Target: DUF45 domain-containing protein

Target sequence: MIATTEEQHLLEKWQKKLCLQEWRIKLVTHLRPEEMSVSNAAGCTDWSESIKTARIEIINPACYGDRIVPFNFEKTLVHELLHLKFSFWCQDEYSVADRLMHQMIDDLARALTEGDSDED

Starting minibinder sequence: QDLYRSYYFPGFYYEPEGPDGASYRFFRFLRRNRGESKDSPEFREALAEFEEYRDQVDDFLDEFLDFAIELLMN

The two are predicted to dock like this:
């Protein structure tokens, strides 16, 4: 699913704010859970550091389901972009360090998007 | 070539204290104090609370912290 004009604008805004303009990013949205590269993930990012190219996937809000945290498109997008910003940090999946990294990235994404109530 | 992947499961990574753990409390403090001095007693106290949490993720954190401070306070 190609990102909408509004979604693409949001990507460009945050690429600027996070100083990620060197990244070539393909944004794909409204994916069903089985279409996500990691099943049931709200967001997923594939990237290559050497060529600064990434694909960001965001789940269809209608398929998000009943999760502890409500769906937020902008926060999800910023969360994925922060993975790219700190892409040099590769941790063993499911390690304590990996869990803390994901939590800190999500906390930062929340703080960045929670106070931003306009269409920036 | 190298190819890497990340993923996001909102709510699966909460601290034992819930969604308003030390990192979020610090980032919220930074956001609410945009433009304020980084030399204040209030800033030092907020940072100290976060630094107790920080000791668990040492190698990642210095760059992350500097970046978060830049984005949220400037």
């Amino acid at each position: 699913m190609i990102a909408t004009t509004e979604e693409q604008h949001l990507l460009e805004k945050w690429q600027k704010k996070l100083c990620l303009q060197e990244w070539r990013i393909k944004l794909v949205t409204h994916l069903r859970p089985e279409e996500m590269s990691v099943s049931n993930a709200a967001g997923c990012t594939d990237w290559s550091e050497s060529i600064k190219t990434a694909r960001i996937e965001i789940i269809n809000p209608a398929c998000y389901g009943d999760r502890i945290v409500p769906f937020n498109f902008e926060k999800t997008l910023v969360h994925e972009l922060l993975h790219l910003k700190f892409s040099f940090w590769c941790q063993d999946e499911y390690s304590v360090a990996d869990r803390l990294m994901h939590q800190m990235i999500d906390d930062l994404a929340r703080a960045l998007t929670e106070g931003d109530s306009d269409e920036d | 070539q190298d190819l890497y992947r990340s993923y996001y499961f909102p709510g699966f990574y909460y601290e034992p204290e819930g969604p308003d753990g030390a990192s979020y409390r610090f980032f919220r403090f930074l956001r609410r104090n945009r433009g304020e001095s980084k030399d204040s007693p209030e800033f030092r106290e907020a940072l100290a609370e976060f630094e107790e949490y920080r000791d668990q993720v040492d190698d990642f954190l210095d760059e992350f912290l500097d970046f978060a401070i830049e984005l949220l306070m400037n």

All structures and outcomes here were computed by prediction, and none was measured in an experiment.

## Variant 1: positions 2, 8, 13 and 19

Combining p.Asp2Gln, p.Tyr8Asp, p.Tyr13Ala and p.Pro19Ala in the binder was predicted to weaken binding relative to the start. Binder Tyr8 had sat on a strand paired with the target, its ring against target Gly43, Thr76 and His79 and its hydroxyl hydrogen-bonded to target Lys75 and Asp106. In the next loop, binder Tyr13 had rested on target His102 and Gln103, while the backbones of binder Asp2 and Pro19 had bonded to target Ser48 and Arg110, respectively.

The variant could not be placed reliably. Removing both rings and putting a carboxylate near target Asp106 were plausible causes. The start remained the working design.

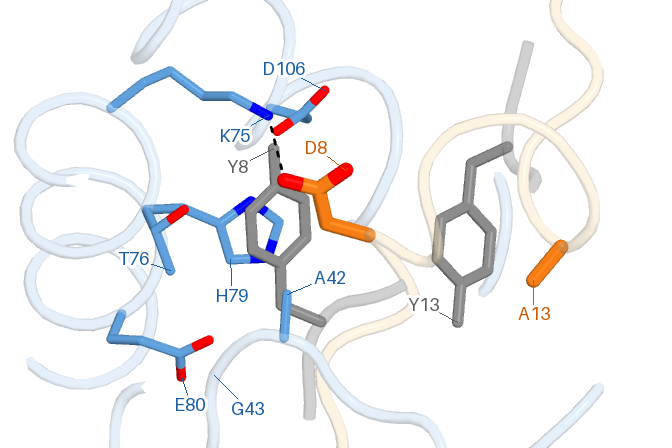
Binder changes p.Tyr8Asp and p.Tyr13Ala with target Lys75, His79 and Asp106, showing old side chains in gray, new ones in orange and target residues in blue. In every panel, a dashed line is a polar contact in that particular model; the text goes by what most predictions agree on, which may be fewer bonds.

## Variant 2: positions 7, 13, 68 and 71

With p.Tyr7Thr, p.Tyr13Lys, p.Ala68Leu and p.Leu71Glu, the design was expected to be a much weaker binder and was set aside. Binder Tyr7 had touched target Val38, and Ala68 and Leu71, on the binder's third helix, had met target Leu108 and Leu112. No dependable complex emerged. A charge beside those leucines, crowding at position 68 or loss of the Tyr13 ring could each have contributed.

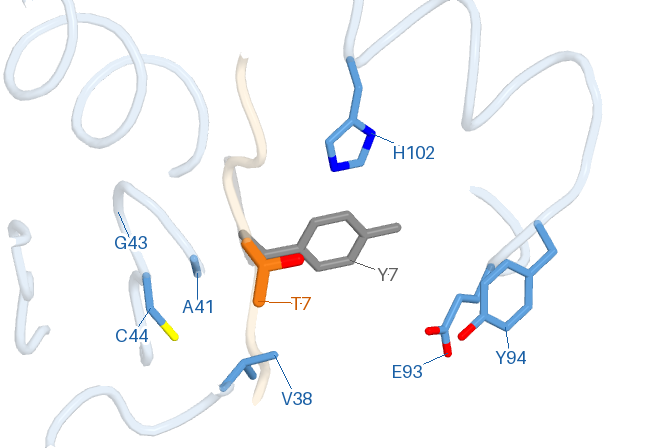
Binder change p.Tyr7Thr with target Val38, Glu93 and Tyr94.

## Variant 3: positions 4 and 53

The pair p.Tyr4Glu and p.Tyr53Ile left predicted binding about level and was not kept. On the binder strand, Glu4 preserved the backbone pairing and packing with target Trp47 but not the contact with target Cys90. In a binder loop, Ile53 gave up the tyrosine's hold on target Leu100 and Met104. Neither ring appeared essential, at position 4 perhaps because strand pairing relies on the backbone.

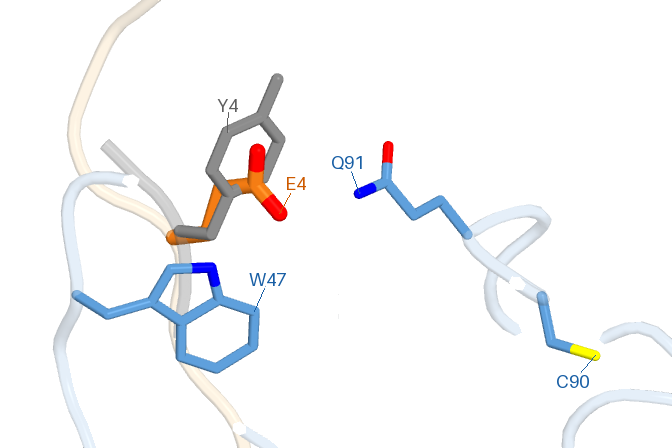
Binder change p.Tyr4Glu beside target Trp47 and Cys90.

## Variant 4: positions 14, 53 and 63

Together, p.Tyr14Leu, p.Tyr53Glu and p.Glu63Arg were predicted to improve binding greatly, and all three entered the working design. The direct contacts offered little explanation. Binder loop residues Leu14 and Glu53 only grazed surfaces the tyrosines had occupied, at target Val69 and Gln103 and at target Leu100. Binder Arg63 lay against target Phe88, as the glutamate had.

Elsewhere on the third helix, binder Gln56 reached target Val96, Asp59 hydrogen-bonded to target Trp89, and Phe67 met target Leu82. That helix may have seated better, though no single change could be credited.

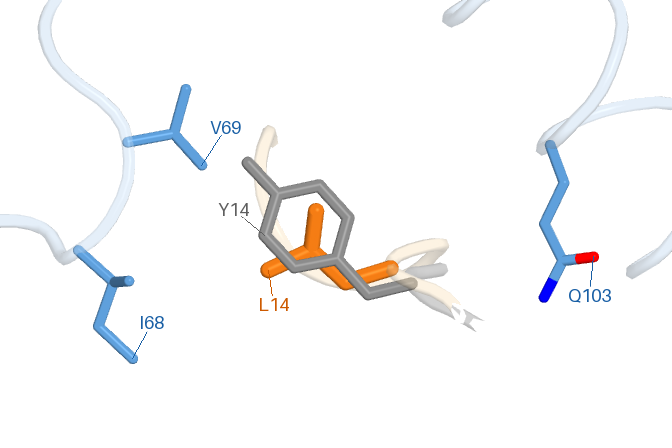
Binder change p.Tyr14Leu with target Ile68, Val69 and Gln103.

## Variant 5: positions 27, 59 and 67

The variant carrying p.Phe27Arg, p.Asp59Met and p.Phe67Tyr underperformed the working design in silico by a wide margin. Phe27, on the binder's first helix, had covered target Asp107 and Leu108, and binder Phe67 had nestled among target Leu18, Leu82, Lys85, Phe86 and Leu108. Without a trustworthy pose, the cause could only be inferred: a charge and a hydroxyl entered largely nonpolar sites, and methionine could not replace the aspartate's hydrogen bond to target Trp89 on equal terms.

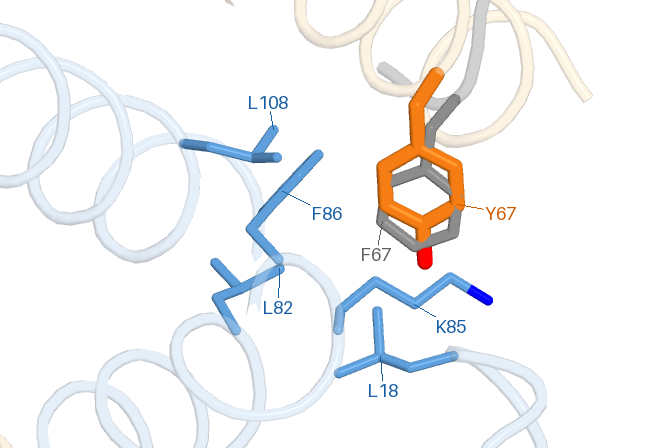
Binder change p.Phe67Tyr among target Leu18, Leu82, Lys85, Phe86 and Leu108.

## Variant 6: positions 9 and 63

Introducing p.Phe9Glu and p.Arg63Glu was predicted to impair binding. Binder Phe9, just past the strand, had spanned target Val38, Asn40 and Ala41, whereas Glu9 retained only Asn40. Binder Glu63 left target Phe88 and merely brushed target Phe86. The strand also lost hydrogen bonds from Ser6 to target Glu80 and from Tyr8 to target Asp106. Reduced packing at either changed site may have been responsible.

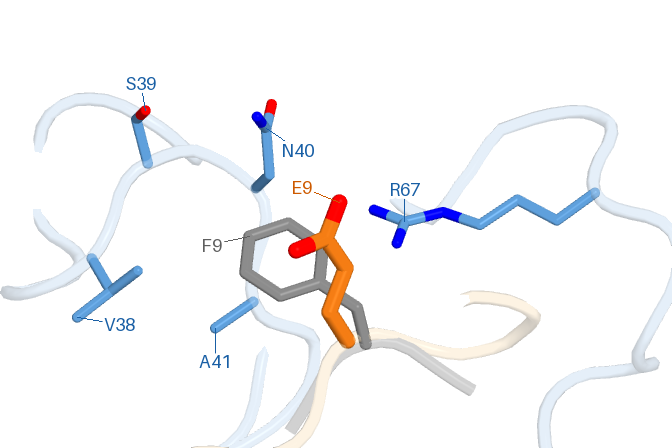
Binder change p.Phe9Glu alongside target Val38, Asn40 and Ala41.

## Variant 7: positions 7, 20, 36 and 57

A far weaker binder was expected from p.Tyr7Glu, p.Asp20Ala, p.Glu36Val and p.Val57Leu. Binder Glu7 still touched target Val38 but lacked the hydrogen bonds that tyrosine made to target Glu93 and Tyr94 in the working design. Binder Ala20 forfeited a salt bridge to target Arg110. Binder Val57 had contacted target Trp89, Ala97, Leu100 and Met104, of which leucine kept only Leu100. Position 36 had no lasting contact in either form. The decline probably reflected several losses together.

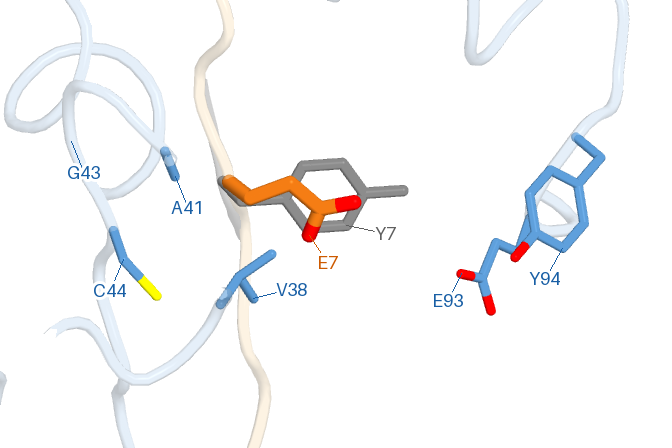
Binder change p.Tyr7Glu with target Val38, Glu93 and Tyr94.

## Variant 8: positions 4, 13, 31 and 57

The set p.Tyr4Leu, p.Tyr13Asp, p.Arg31Ile and p.Val57Leu roughly matched the working design in silico and was not adopted. Binder Leu4 maintained the pairing with target Trp47, again suggesting a tolerant position. Binder Asp13 largely withdrew from target His102 and Gln103, and Leu57 had no stable partner. On the first helix, Ile31 exchanged a salt bridge to target Asp116 and a bond to the backbone of target Ala111 for packing against target Asp107 and Ala111.

The binder shifted on the target, and new contacts from its Tyr24 to target Gln103 and Met104 may have offset the losses.

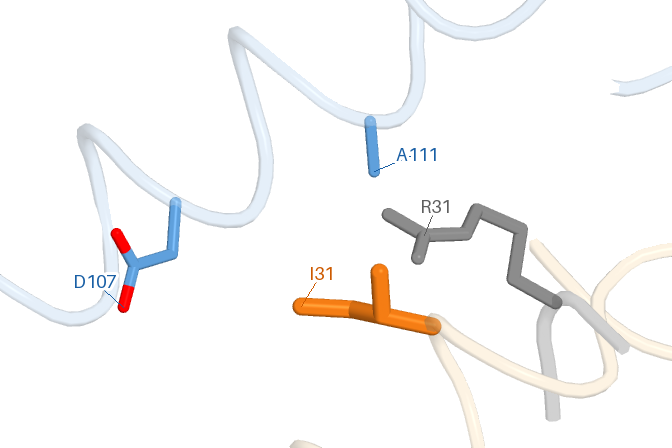
Binder change p.Arg31Ile near target Asp107 and Ala111, with the old binder overlaid on the new pose.

## Variant 9: positions 8, 60 and 72

The changes p.Tyr8Asn, p.Phe60Glu and p.Leu72Gln were predicted to weaken binding severely. Binder Asn8 kept the backbone bonds to target Ala42 and Gly43 but no longer reached target Lys75, Thr76 or Asp106. Binder Phe60 had fitted among target Phe86, Trp89, Met101 and Met104, while glutamate met only target Phe88 and Trp89. Binder Gln72 let go of target Leu108, Ala111 and Leu112. Intact backbone pairing apparently could not compensate for so much lost side-chain packing.

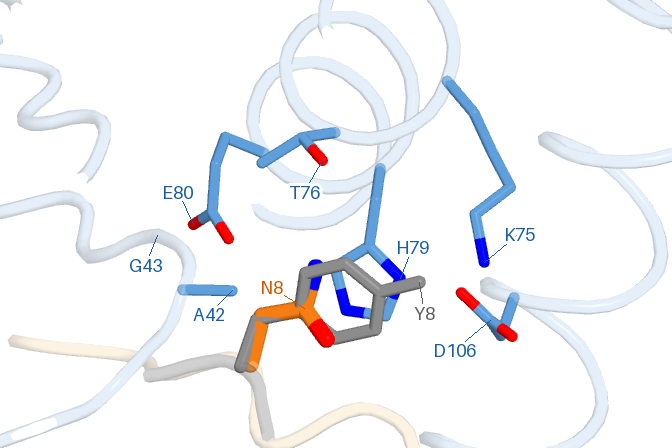
Binder change p.Tyr8Asn with target Ala42, Gly43, Lys75, His79 and Asp106.

## Variant 10: positions 54 and 56

With p.Arg54Met and p.Gln56Met, the design underperformed in silico. Binder Met54, in the loop before the third helix, settled on target Leu100 and Met104, where arginine had only skimmed the latter. Binder position 56 switched from target Val96 to target Leu100. Meanwhile, binder Phe50 lost target Met104 and Val57 lost target Trp89, so the methionines may have displaced useful packing as they made their own.

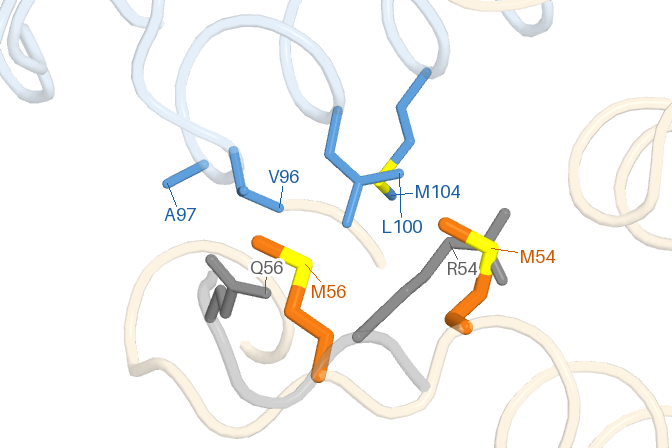
Binder changes p.Arg54Met and p.Gln56Met with target Val96, Leu100 and Met104.

## Variant 11: positions 11 and 57

Pairing p.Gly11Asp with p.Val57Leu was predicted to strengthen binding, and both joined the working design. Binder Gly11 had scarcely reached target Val69. Aspartate lay against target Arg67 and Ile68 and hydrogen-bonded to the backbone of target Ile68 and Val69, a good use of a carboxylate beside a loop. Binder Leu14 also closed onto those last two residues.

Binder Leu57 retained valine's nonpolar partners, although Asp59 lost its bond to target Trp89. The new loop contacts were an appealing explanation, but p.Gly11Asp was never tried alone.

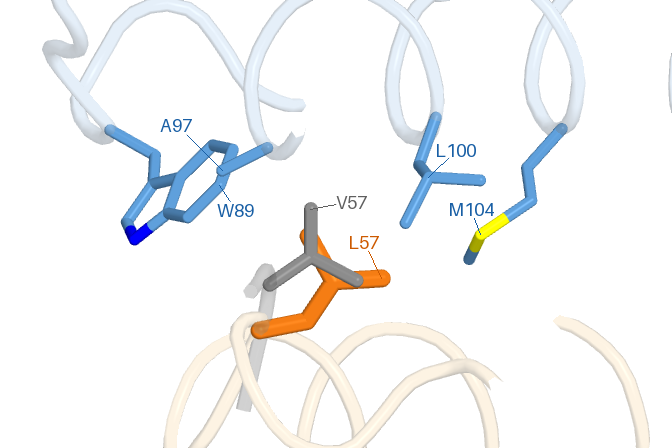
Binder change p.Val57Leu among target Trp89, Ala97, Leu100 and Met104.

## Variant 12: positions 15, 27, 54 and 63

The combination of p.Glu15Gly, p.Phe27Tyr, p.Arg54Met and p.Arg63Lys was predicted to impair binding sharply. The contacts did not account for this. Binder Tyr27 hydrogen-bonded to the backbone of target Met104 and stayed against target Asp107 and Leu108. Binder Met54 touched target Met104, Lys63 kept target Phe88, and Gly15 made marginal contact with target Gln103. A more flexible loop or a partly buried hydroxyl was a possible cost.

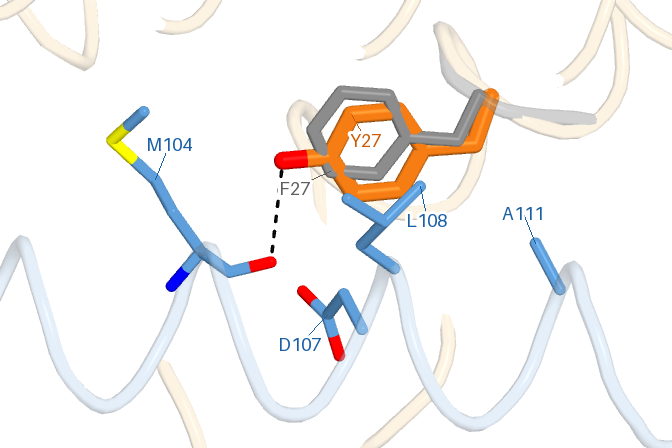
Binder change p.Phe27Tyr with target Met104, Asp107, Leu108 and Ala111.

## Variant 13: positions 7 and 68

A design bearing p.Tyr7Glu and p.Ala68Ser was expected to be a weaker binder and was dropped. Binder Glu7 remained on target Val38 and Ser68 on target Leu108, while Phe27 lost target Met104. With the direct partners unchanged, the reason was unclear, although both changes put more polar groups against nonpolar side chains.

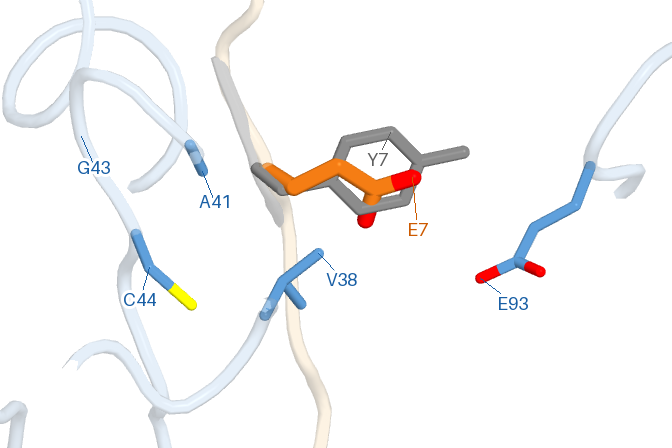
Binder change p.Tyr7Glu near target Val38, Cys44 and Glu93.

## Variant 14: positions 32, 61, 64 and 72

In silico, the variant with p.Arg32Trp, p.Leu61Phe, p.Phe64Gln and p.Leu72Val underperformed heavily. Binder Phe64 had pressed against target Phe86, Met104 and Leu108, and Leu72 against target Leu108 and Leu112. Binder Arg32 had bonded to the backbone of target Asp118, while Leu61 had only just reached target Met104. The new complex was too uncertain to read. A polar amide in the middle of the hydrophobic face was a likely liability, but its effect was not isolated.

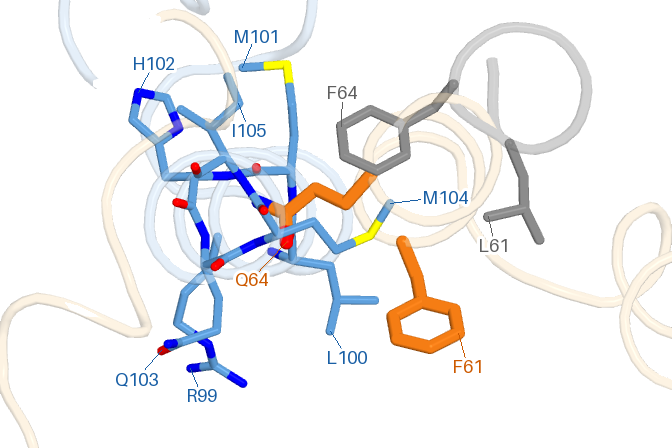
Binder changes p.Phe64Gln and p.Leu61Phe near target Leu100, Met101, Met104 and Ile105, with the variant overlaid on the earlier design's pose.

## Variant 15: positions 7, 27, 56 and 68

Applied together, p.Tyr7Glu, p.Phe27Leu, p.Gln56Glu and p.Ala68Ser were predicted to improve binding, and all four were carried into the working design. Binder Glu7 kept target Val38, and Leu27 held target Asp107 and Leu108 without reaching Met104. Binder Glu56 traded packing against target Ala97 and Leu100 for glancing contacts. Binder Ser68 loosened from target Leu108, while Leu72 gained target Ala111.

Since the changes at 7 and 68 had underperformed on their own in variant 13, the reversal traced to p.Phe27Leu, p.Gln56Glu or both. The mostly lighter contacts did not show why.

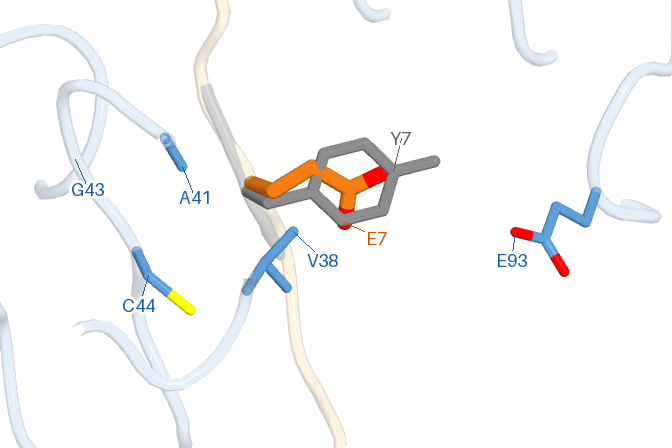
Binder change p.Tyr7Glu with target Val38, Ala41 and Glu93.

## Variant 16: positions 10 and 63

The changes p.Pro10Ile and p.Arg63Val were predicted to weaken binding. Binder Ile10 kept proline's contacts with target Tyr64 and Val69 but lost target Ala42. Next to it, Asp11 lost its packing against target Arg67 and its bond to the backbone of target Ile68. Binder Val63 retained target Phe88 and added target Phe86. Proline's rigidity may have organized the loop, though removing the arginine could also have mattered.

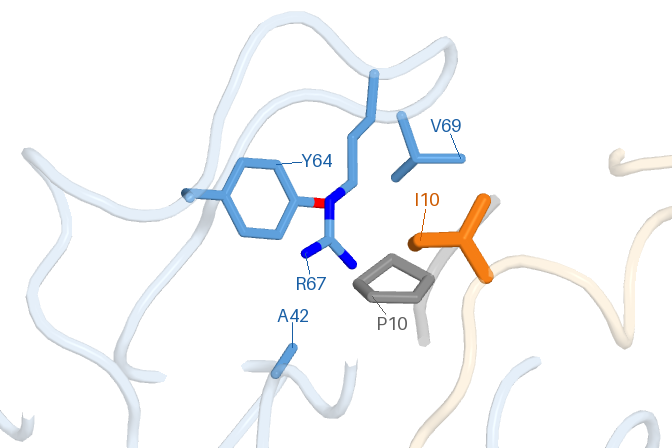
Binder change p.Pro10Ile with target Ala42, Tyr64, Arg67 and Val69.

## The resulting design and the target's preferences

Variant 15 was the best overall and was expected to be a much stronger binder than the start. It carried p.Tyr7Glu, p.Gly11Asp, p.Tyr14Leu, p.Phe27Leu, p.Tyr53Glu, p.Gln56Glu, p.Val57Leu, p.Glu63Arg and p.Ala68Ser, and its interface was modelled with confidence.

Final sequence: QDLYRSEYFPDFYLEPEGPDGASYRFLRFLRRNRGESKDSPEFREALAEFEEERDELDDFLDRFLDFSIELLMN

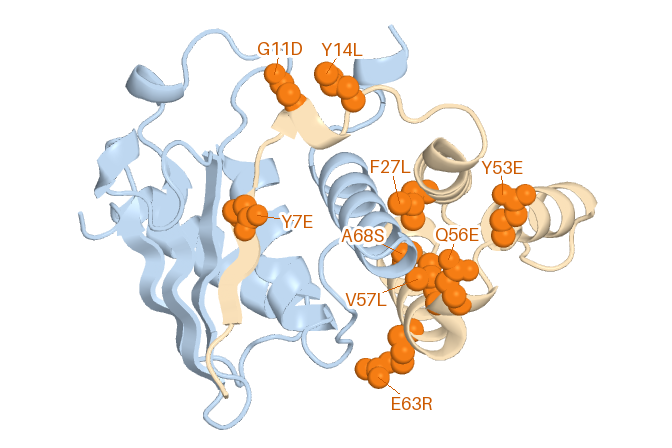
The whole final complex, with the target in pale blue, the binder in pale orange and side chains that differ from the start as orange spheres.

The predictions favored a binder strand paired through positions 4, 6 and 8 with target Trp47, Thr45, Gly43 and Ala42. Binder position 4 accepted varied side chains, whereas the better designs all kept Tyr8 against target His79 and Asp106. In the following binder loop, they favored an aromatic Phe9 over target Val38, a rigid Pro10, and an Asp11 able to bond to the backbone of target Ile68 and Val69.

They also favored a hydrophobic third helix, with binder Leu57, Phe60, Phe64, Phe67, Leu71 and Leu72 covering target Phe86, Trp89, Leu100, Met104, Leu108 and Leu112. The best design flanked this face with binder Leu27 on target Leu108 and Arg63 on target Phe88, while binder Arg31 and Arg32 formed salt bridges with target Asp116 and Glu119.

Because changes always came in groups, the cautions remained inferences. The predictions disfavored small polar replacements for binder Tyr8, disruption of Phe9 or Pro10, methionine at 54, and polar or charged groups at binder positions 27, 60, 64, 67, 71 and 72.